Engineer: The target is rat synaptotagmin-like protein 5, C2 domain: VTGEILLHISYCYKTGGLYIFVKNCRNLAIGDEKKQRTDAYVKSYLLPDKTRNNKRKTKIRTGTNPEFNETLKYTISHTQLETRTLQLSVWHYDRFGRNSFLGEVEIAFDSWNFENPCDEWF

The starting nanobody, numbered sequentially like the target, is: QVQLQESGGGLVQAGGSLRLSCAASGNTISDEVMGWYRQAPGKEREFVAAIFFRDSTSYADSVKGRFTISRDNAKNTVYLQMNSLKPEDTAVYYCASLVNDYWGQGTQVTVSS

Folding the sequences together gives this model.
Amino acid sequence: VTGEILLHISYCYKTGGLYIFVKNCRNLAIGDEKKQRTDAYVKSYLLPDKTRNNKRKTKIRTGTNPEFNETLKYTISHTQLETRTLQLSVWHYDRFGRNSFLGEVEIAFDSWNFENPCDEWF
Amino acid sequence: QVQLQESGGGLVQAGGSLRLSCAASGNTISDEVMGWYRQAPGKEREFVAAIFFRDSTSYADSVKGRFTISRDNAKNTVYLQMNSLKPEDTAVYYCASLVNDYWGQGTQVTVSS
């Protein structure tokens, strides 16, 4: 699997809000080989918690360089956040079959610097 | 009952500048992720810029280097400084809270060639 994802990650200490702004992906693999197209979405978990309550998803966007511009939100104390790892996985949606995995990133927050967030490729 | 009110739109010649303002009432913008979207006739609403906590920002590629988002927490106001305007920047510009899904009524910006 190949590709990159552009994120802006910010945290509000006052409210405990963790905001993951998912801008876009680039150079994703083809999800449907016959139609030569990809219908991508991004799924997130704040590991180790993989329950449904900890799952977030973007809308589906077509292309191998899709633009999402969506914010995924978690509420979590800073102390708990330092023990967690953000897992973002990118999938090709298939209405009639199983969705195809396109790639993933994991971002550990144990020493993450929230002071100067910016758009970053992963 | 958060209300967002945009102002500062108008007609400007290509290459010109405008500054949009978005005054918020009923909530404090310092605790929110605020942004600007725009919608041209016959097109979907598109992302323009966002300002996050600690005043970090993100911009659509089409406006980077020309537009600057900022805010004044004392006035509870978000700004969009638009420089080097192009005819393709013509749209209704909306102020929004990106997480809580609050939208203003919009302000028209028209850039003539």

Analyst: None of these binders has been made or tested; all structures and binding effects are predictions.

Engineer: The binder's Val33, in CDR1, rests against target Tyr19. What is Val33 to Ala likely to do to binding?

Analyst: Likely enhance it greatly, so this candidate becomes the parent. Ala33 still touches Tyr19, while binder Phe52 gains target Ser10, and binder Phe53 gains Ser10 and Tyr11. The smaller side chain may let CDR2 settle closer.

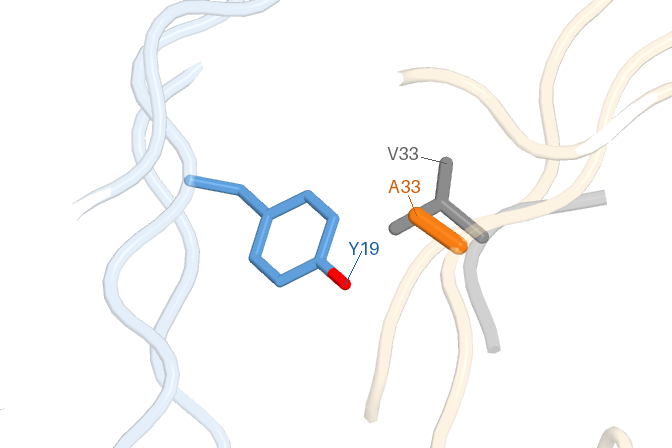
Val33 to Ala beside target Tyr19, with the old side chain gray, the new orange and target residues blue. In every panel, a dashed line is a polar contact in that particular model; only those that persist from model to model count as bonds in the text.

Engineer: Binder Phe52 touches target His8, Ser10 and Phe21. After Phe52 to Tyr, is binding more or less avid?

Analyst: Far less, the predictions suggest. No reliable pose emerges; perhaps the loop as it stands cannot accommodate the hydroxyl.

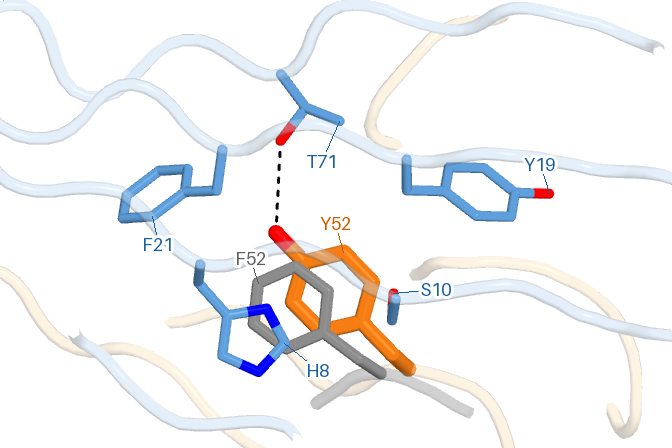
Phe52 to Tyr near target His8, Ser10, Tyr19, Phe21 and Thr71.

Engineer: CDR2's Tyr59 hydrogen-bonds through its backbone to target Lys23. Is Tyr59 to Met worth synthesizing for tighter binding?

Analyst: Probably not; predicted binding looks unchanged, and the parent stays. Met59 keeps that bond, which presumably depends little on the side chain.

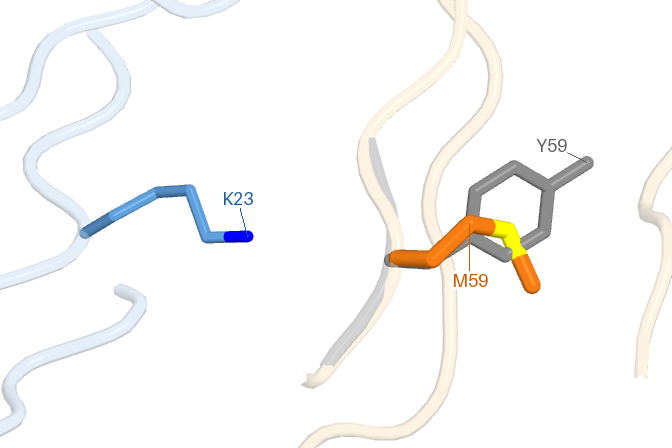
Tyr59 to Met beside target Lys23.

Engineer: Binder Ser58 touches target Phe21 and hydrogen-bonds to Lys23 and Asp119. Briefly, how does Ser58 to Tyr change binding?

Analyst: It erodes predicted binding. Tyr58 touches target His8, Phe21 and Asp119, but trades serine's hydrogen bonds for one to His8. Binder Ser56 loses target His8 and Pro117, suggesting that the ring crowds its neighbor.

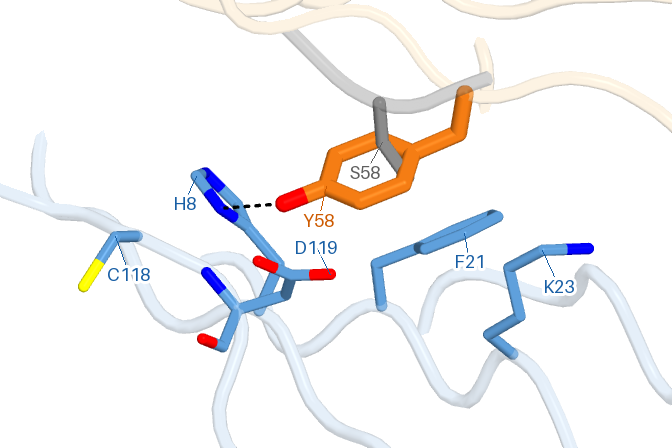
Ser58 to Tyr among target His8, Phe21, Lys23 and Asp119.

Engineer: Binder Asp31 forms a salt bridge with target Lys14, and binder Phe53 covers target Ser10 through Cys12 and Tyr19. What do Asp31 to Leu, Phe53 to His, Ser56 to Gly and Ser58 to Asp do to the complex's strength?

Analyst: They are predicted to weaken it sharply, leaving no dependable pose. Removing the salt bridge or putting an acid near target Asp119 could hurt, but the effects cannot be separated.

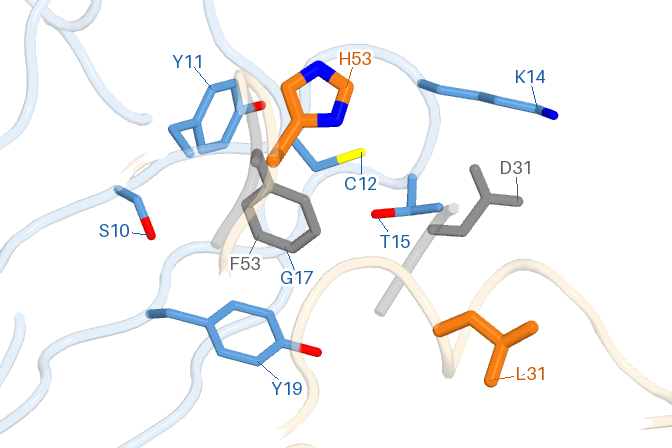
Phe53 to His and Asp31 to Leu, overlaid on the parent's pose near target Cys12, Lys14 and Tyr19.

Engineer: Binder Thr28 has no steady contact, Thr57 grazes target His8 and Asp119, and binder Phe52 and Phe53 lie on the target's strands. What are Thr28 to Ser, Phe52 to Tyr, Phe53 to Pro and Thr57 to Lys likely to do?

Analyst: They are expected to enhance binding, and all four enter the parent. Tyr52 touches target His8, Tyr19 and Phe21 and hydrogen-bonds to Thr71. Pro53 keeps target Cys12 and Tyr19, while Ser28 and Lys57 make little or no contact. Binder Asp31 and Arg54 gain hydrogen bonds to target Tyr19 and Tyr11 respectively. Since Tyr52 alone was unfavorable, proline may reshape the loop to suit it, though no substitution can take sole credit.

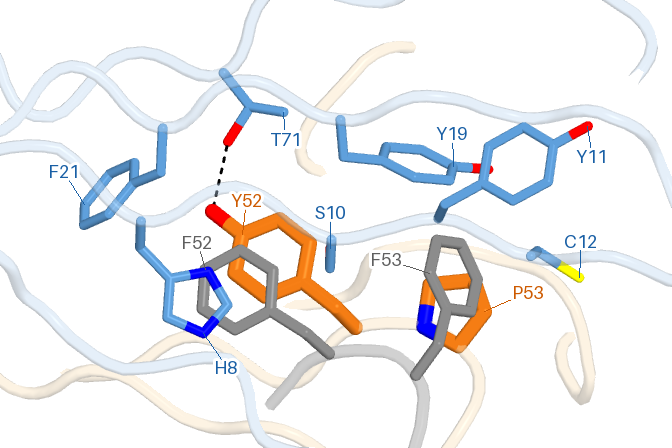
Phe52 to Tyr and Phe53 to Pro near target His8, Cys12, Tyr19, Phe21 and Thr71.

Engineer: Binder Tyr52 now spans that aromatic patch and target Thr71. After Tyr52 to Gln, is binding more or less avid?

Analyst: Much less, by prediction, with no trustworthy pose. Glutamine can hydrogen-bond, but probably cannot replace the ring's broad packing surface.

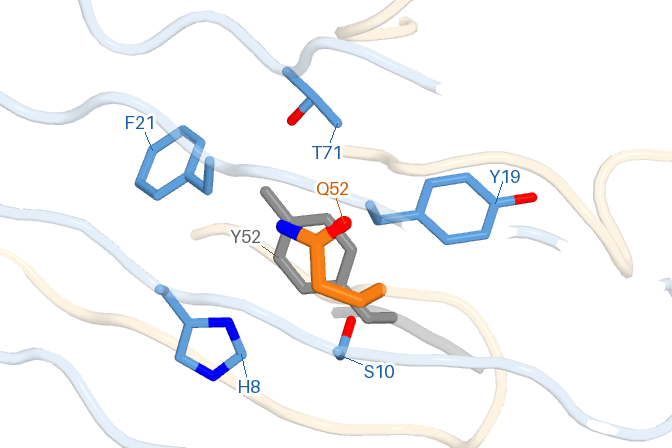
Tyr52 to Gln near target His8, Tyr19, Phe21 and Thr71.

Engineer: Binder Ala33, Tyr52 and Pro53 all meet target Tyr19, and binder Lys57 brushes target His8. Is a candidate with Ala33 to Val, Tyr52 to Phe, Pro53 to Phe and Lys57 to Thr worth making?

Analyst: No, it is predicted to bind far worse. Val33 and Phe53 still touch Tyr19, but Phe52 reaches only target His8 and Phe21, without the Thr71 bond. This nearly restores the starting sequence, apparently undoing both gains.

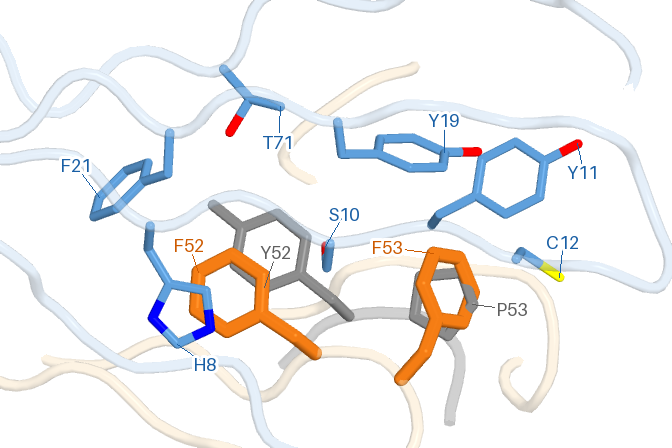
Tyr52 to Phe and Pro53 to Phe near target His8, Cys12, Tyr19 and Phe21.

Engineer: Binder Arg54 bonds to target Tyr11's backbone, touches Tyr13 and pairs with Glu115. How does Arg54 to Glu, together with Ala33 to Val, Tyr52 to Phe and Lys57 to Thr, change binding?

Analyst: It severely erodes modelled binding. Glu54 exchanges those partners for target Ser10 and Pro117, and Phe52 keeps the aromatic patch but loses target Thr71. The missing hydroxyl, bulkier Val33 and reversed charge could each contribute.

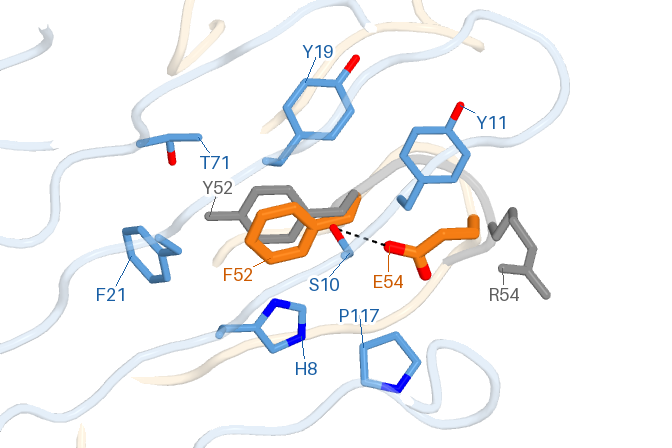
Tyr52 to Phe and Arg54 to Glu near target Ser10, Tyr19, Thr71 and Pro117.

Engineer: Binder Ser56 hydrogen-bonds to target His8 and touches Pro117. What do Ser56 to Leu, Tyr52 to Leu, Arg54 to Met and Tyr59 to Asp do to the complex?

Analyst: They weaken it greatly in the predictions. Leu52 holds only target Tyr19 and Phe21, and Met54 grazes target Tyr11. Leu56 touches target His8, Ile9 and Pro117 without hydrogen-bonding, while Asp59 keeps its backbone bond. The added hydrophobic surface seemingly fails to repay the lost ring and polar contacts.

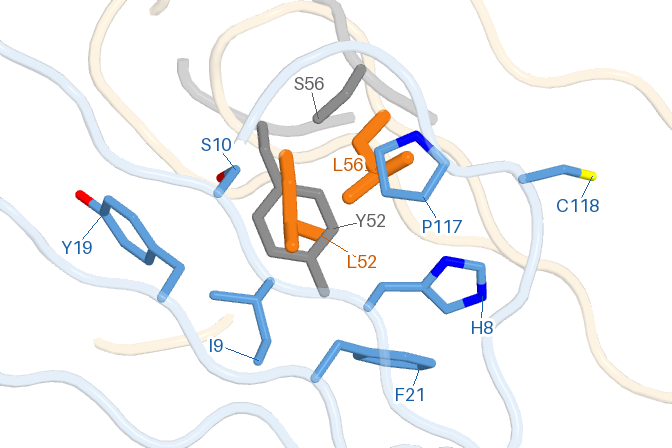
Tyr52 to Leu and Ser56 to Leu near target His8, Ile9, Tyr19, Phe21 and Pro117.

Engineer: CDR1's Ser30 has no lasting target contact. What is Ser30 to Ala likely to do?

Analyst: Diminish predicted binding. Ala30 has no lasting contact either, so the contacts don't explain the drop.

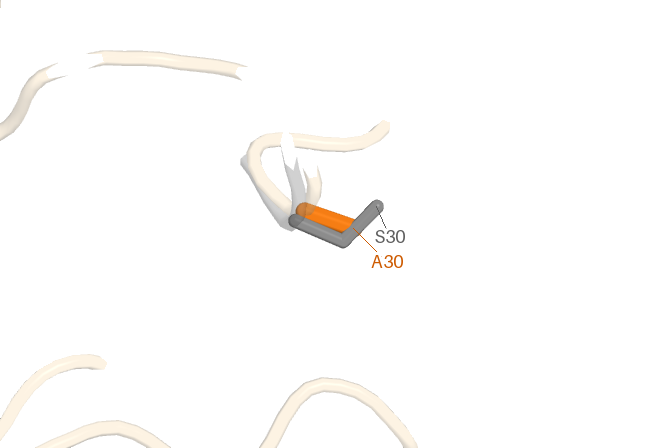
Ser30 to Ala, with no target residue close enough to draw.

Engineer: Binder Ala33 and Tyr52 share target Tyr19, while binder Ser56 and Tyr59 bond to target His8 and Lys23. After Ala33 to Leu, Tyr52 to Pro, Ser56 to Asp and Tyr59 to Phe, is binding more or less avid?

Analyst: Far less, as computed, and no convincing pose appears. Losing the central ring and enlarging position 33 are plausible causes, though neither is isolated.

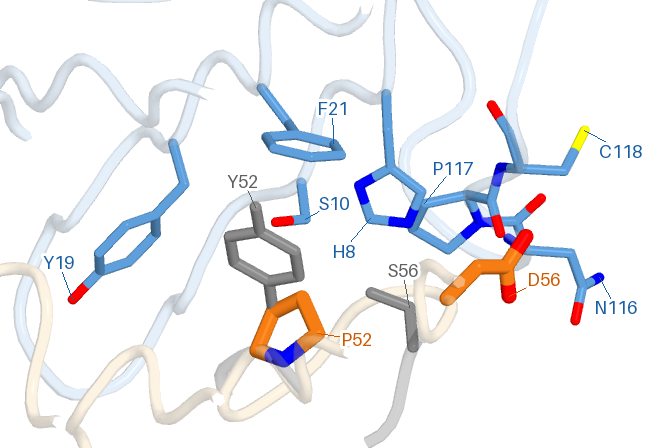
Tyr52 to Pro and Ser56 to Asp, overlaid on the parent's pose near target His8, Tyr19, Phe21 and Pro117.

Engineer: Given binder Arg54's contacts with target Tyr11, Tyr13 and Glu115, is Arg54 to Ala worth synthesizing for tighter binding?

Analyst: Probably not; predicted binding is about the same, so the parent stays. Ala54 merely brushes Tyr11, and binder Ser58 regains a bond to target Lys23. The salt bridge apparently adds little overall, so its loss probably doesn't explain the earlier combined declines.

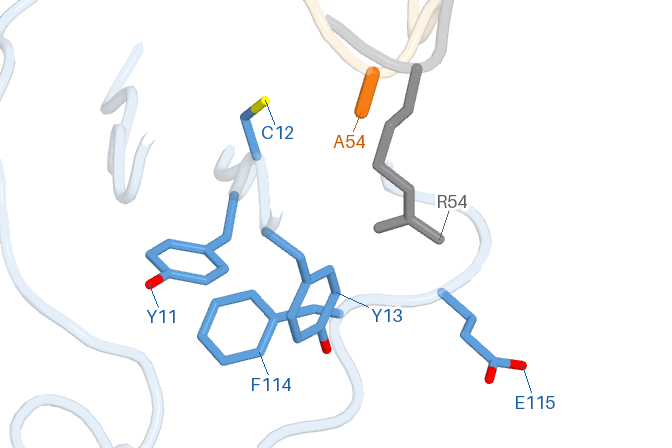
Arg54 to Ala near target Tyr11, Tyr13 and Glu115.

Engineer: In CDR3, Leu98 grazes target Thr71, and Val99 touches target Tyr19, Thr71 and Lys73. How do Leu98 to Lys, Val99 to Trp, Asp31 to Met and Tyr52 to Gln change binding?

Analyst: They erode computed binding heavily, with no credible pose. Gln52 does that alone, so this says little about the other substitutions.

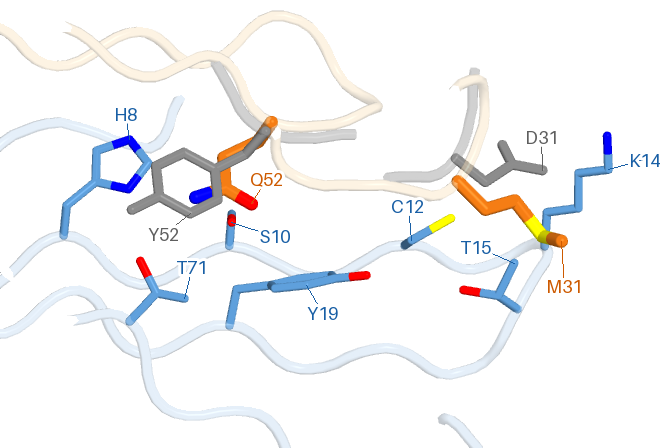
Tyr52 to Gln and Asp31 to Met, overlaid on the parent's pose near target His8, Lys14, Tyr19 and Thr71.

Engineer: CDR2's Asp55 makes no consistent target contact. What does Asp55 to Gly do to the complex's strength?

Analyst: It is predicted to weaken it greatly. Gly55 also lacks steady contacts, but binder Tyr52 loses packing against target Phe21 and Thr71, and binder Asp31 loses its bond to target Tyr19. Glycine may loosen the loop that positions Tyr52.

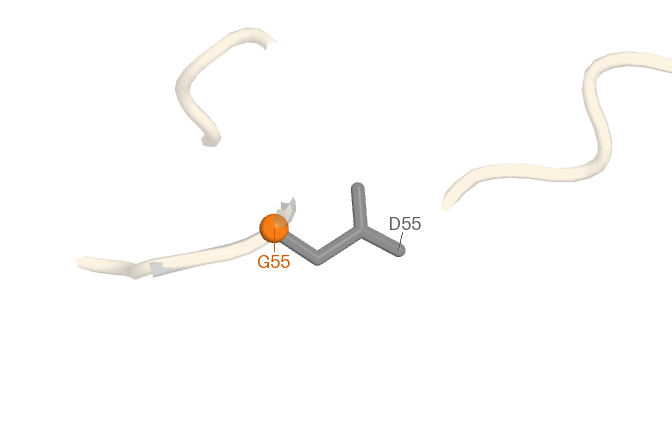
Asp55 to Gly, with no target residue near enough to show.

Engineer: Binder Asp31 touches target Lys14 and Thr15, and binder Pro53 sits on target Cys12 and Tyr19. What are Asp31 to Glu, Pro53 to Trp, Arg54 to Asn and Val99 to Ala likely to do?

Analyst: Greatly diminish predicted binding. Glu31 keeps the salt bridge, Trp53 adds target Ser10 and Tyr11, Asn54 meets target Pro117, and Ala99 only skims target Lys73. The pose shifts, and binder Tyr52 loses target Phe21 and Thr71. Added bulk at 53 and reduced bulk at 99 may tilt the binder.

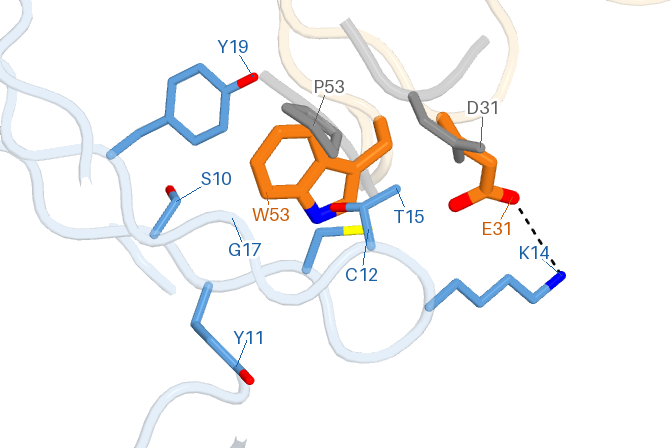
Pro53 to Trp and Asp31 to Glu near target Ser10, Tyr11, Cys12, Lys14 and Tyr19.

Engineer: Which candidate is best overall?

Analyst: The parent carrying Thr28 to Ser, Val33 to Ala, Phe52 to Tyr, Phe53 to Pro and Thr57 to Lys. It has a confidently modelled interface and is predicted to bind far better than the start: QVQLQESGGGLVQAGGSLRLSCAASGNSISDEAMGWYRQAPGKEREFVAAIYPRDSKSYADSVKGRFTISRDNAKNTVYLQMNSLKPEDTAVYYCASLVNDYWGQGTQVTVSS

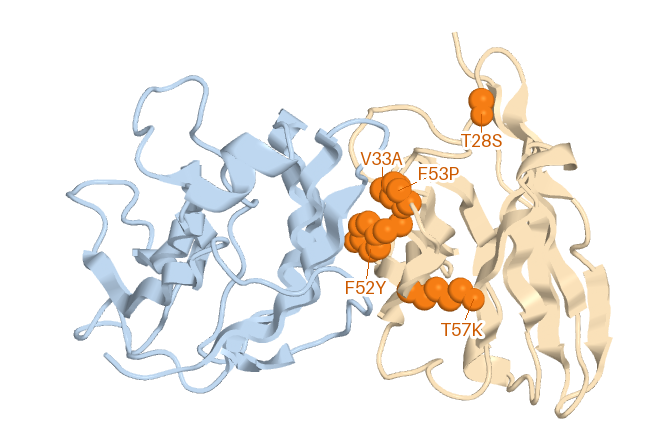
The final complex, with the target pale blue, the binder pale orange and substituted side chains as orange spheres.

Engineer: What does this target want from a binder?

Analyst: The predictions favor covering the strand surface at target His8, Tyr19, Phe21 and Thr71. Binder Tyr52 supplies a ring and a hydrogen bond there, apparently provided compact Pro53 sits beside it, and position 33 does best with small alanine. Around them, the best candidate retains hydrophobic Phe47 and Val99, small polar Ser56 and Ser58, and acidic Asp31 facing target Lys14.

The predictions also favor keeping binder Ser30 and Asp55, despite their lack of contacts, while Ala54 and Met59 are tolerated. They disfavor a nonaromatic residue at 52, a bulky ring at 58 and glycine at 55.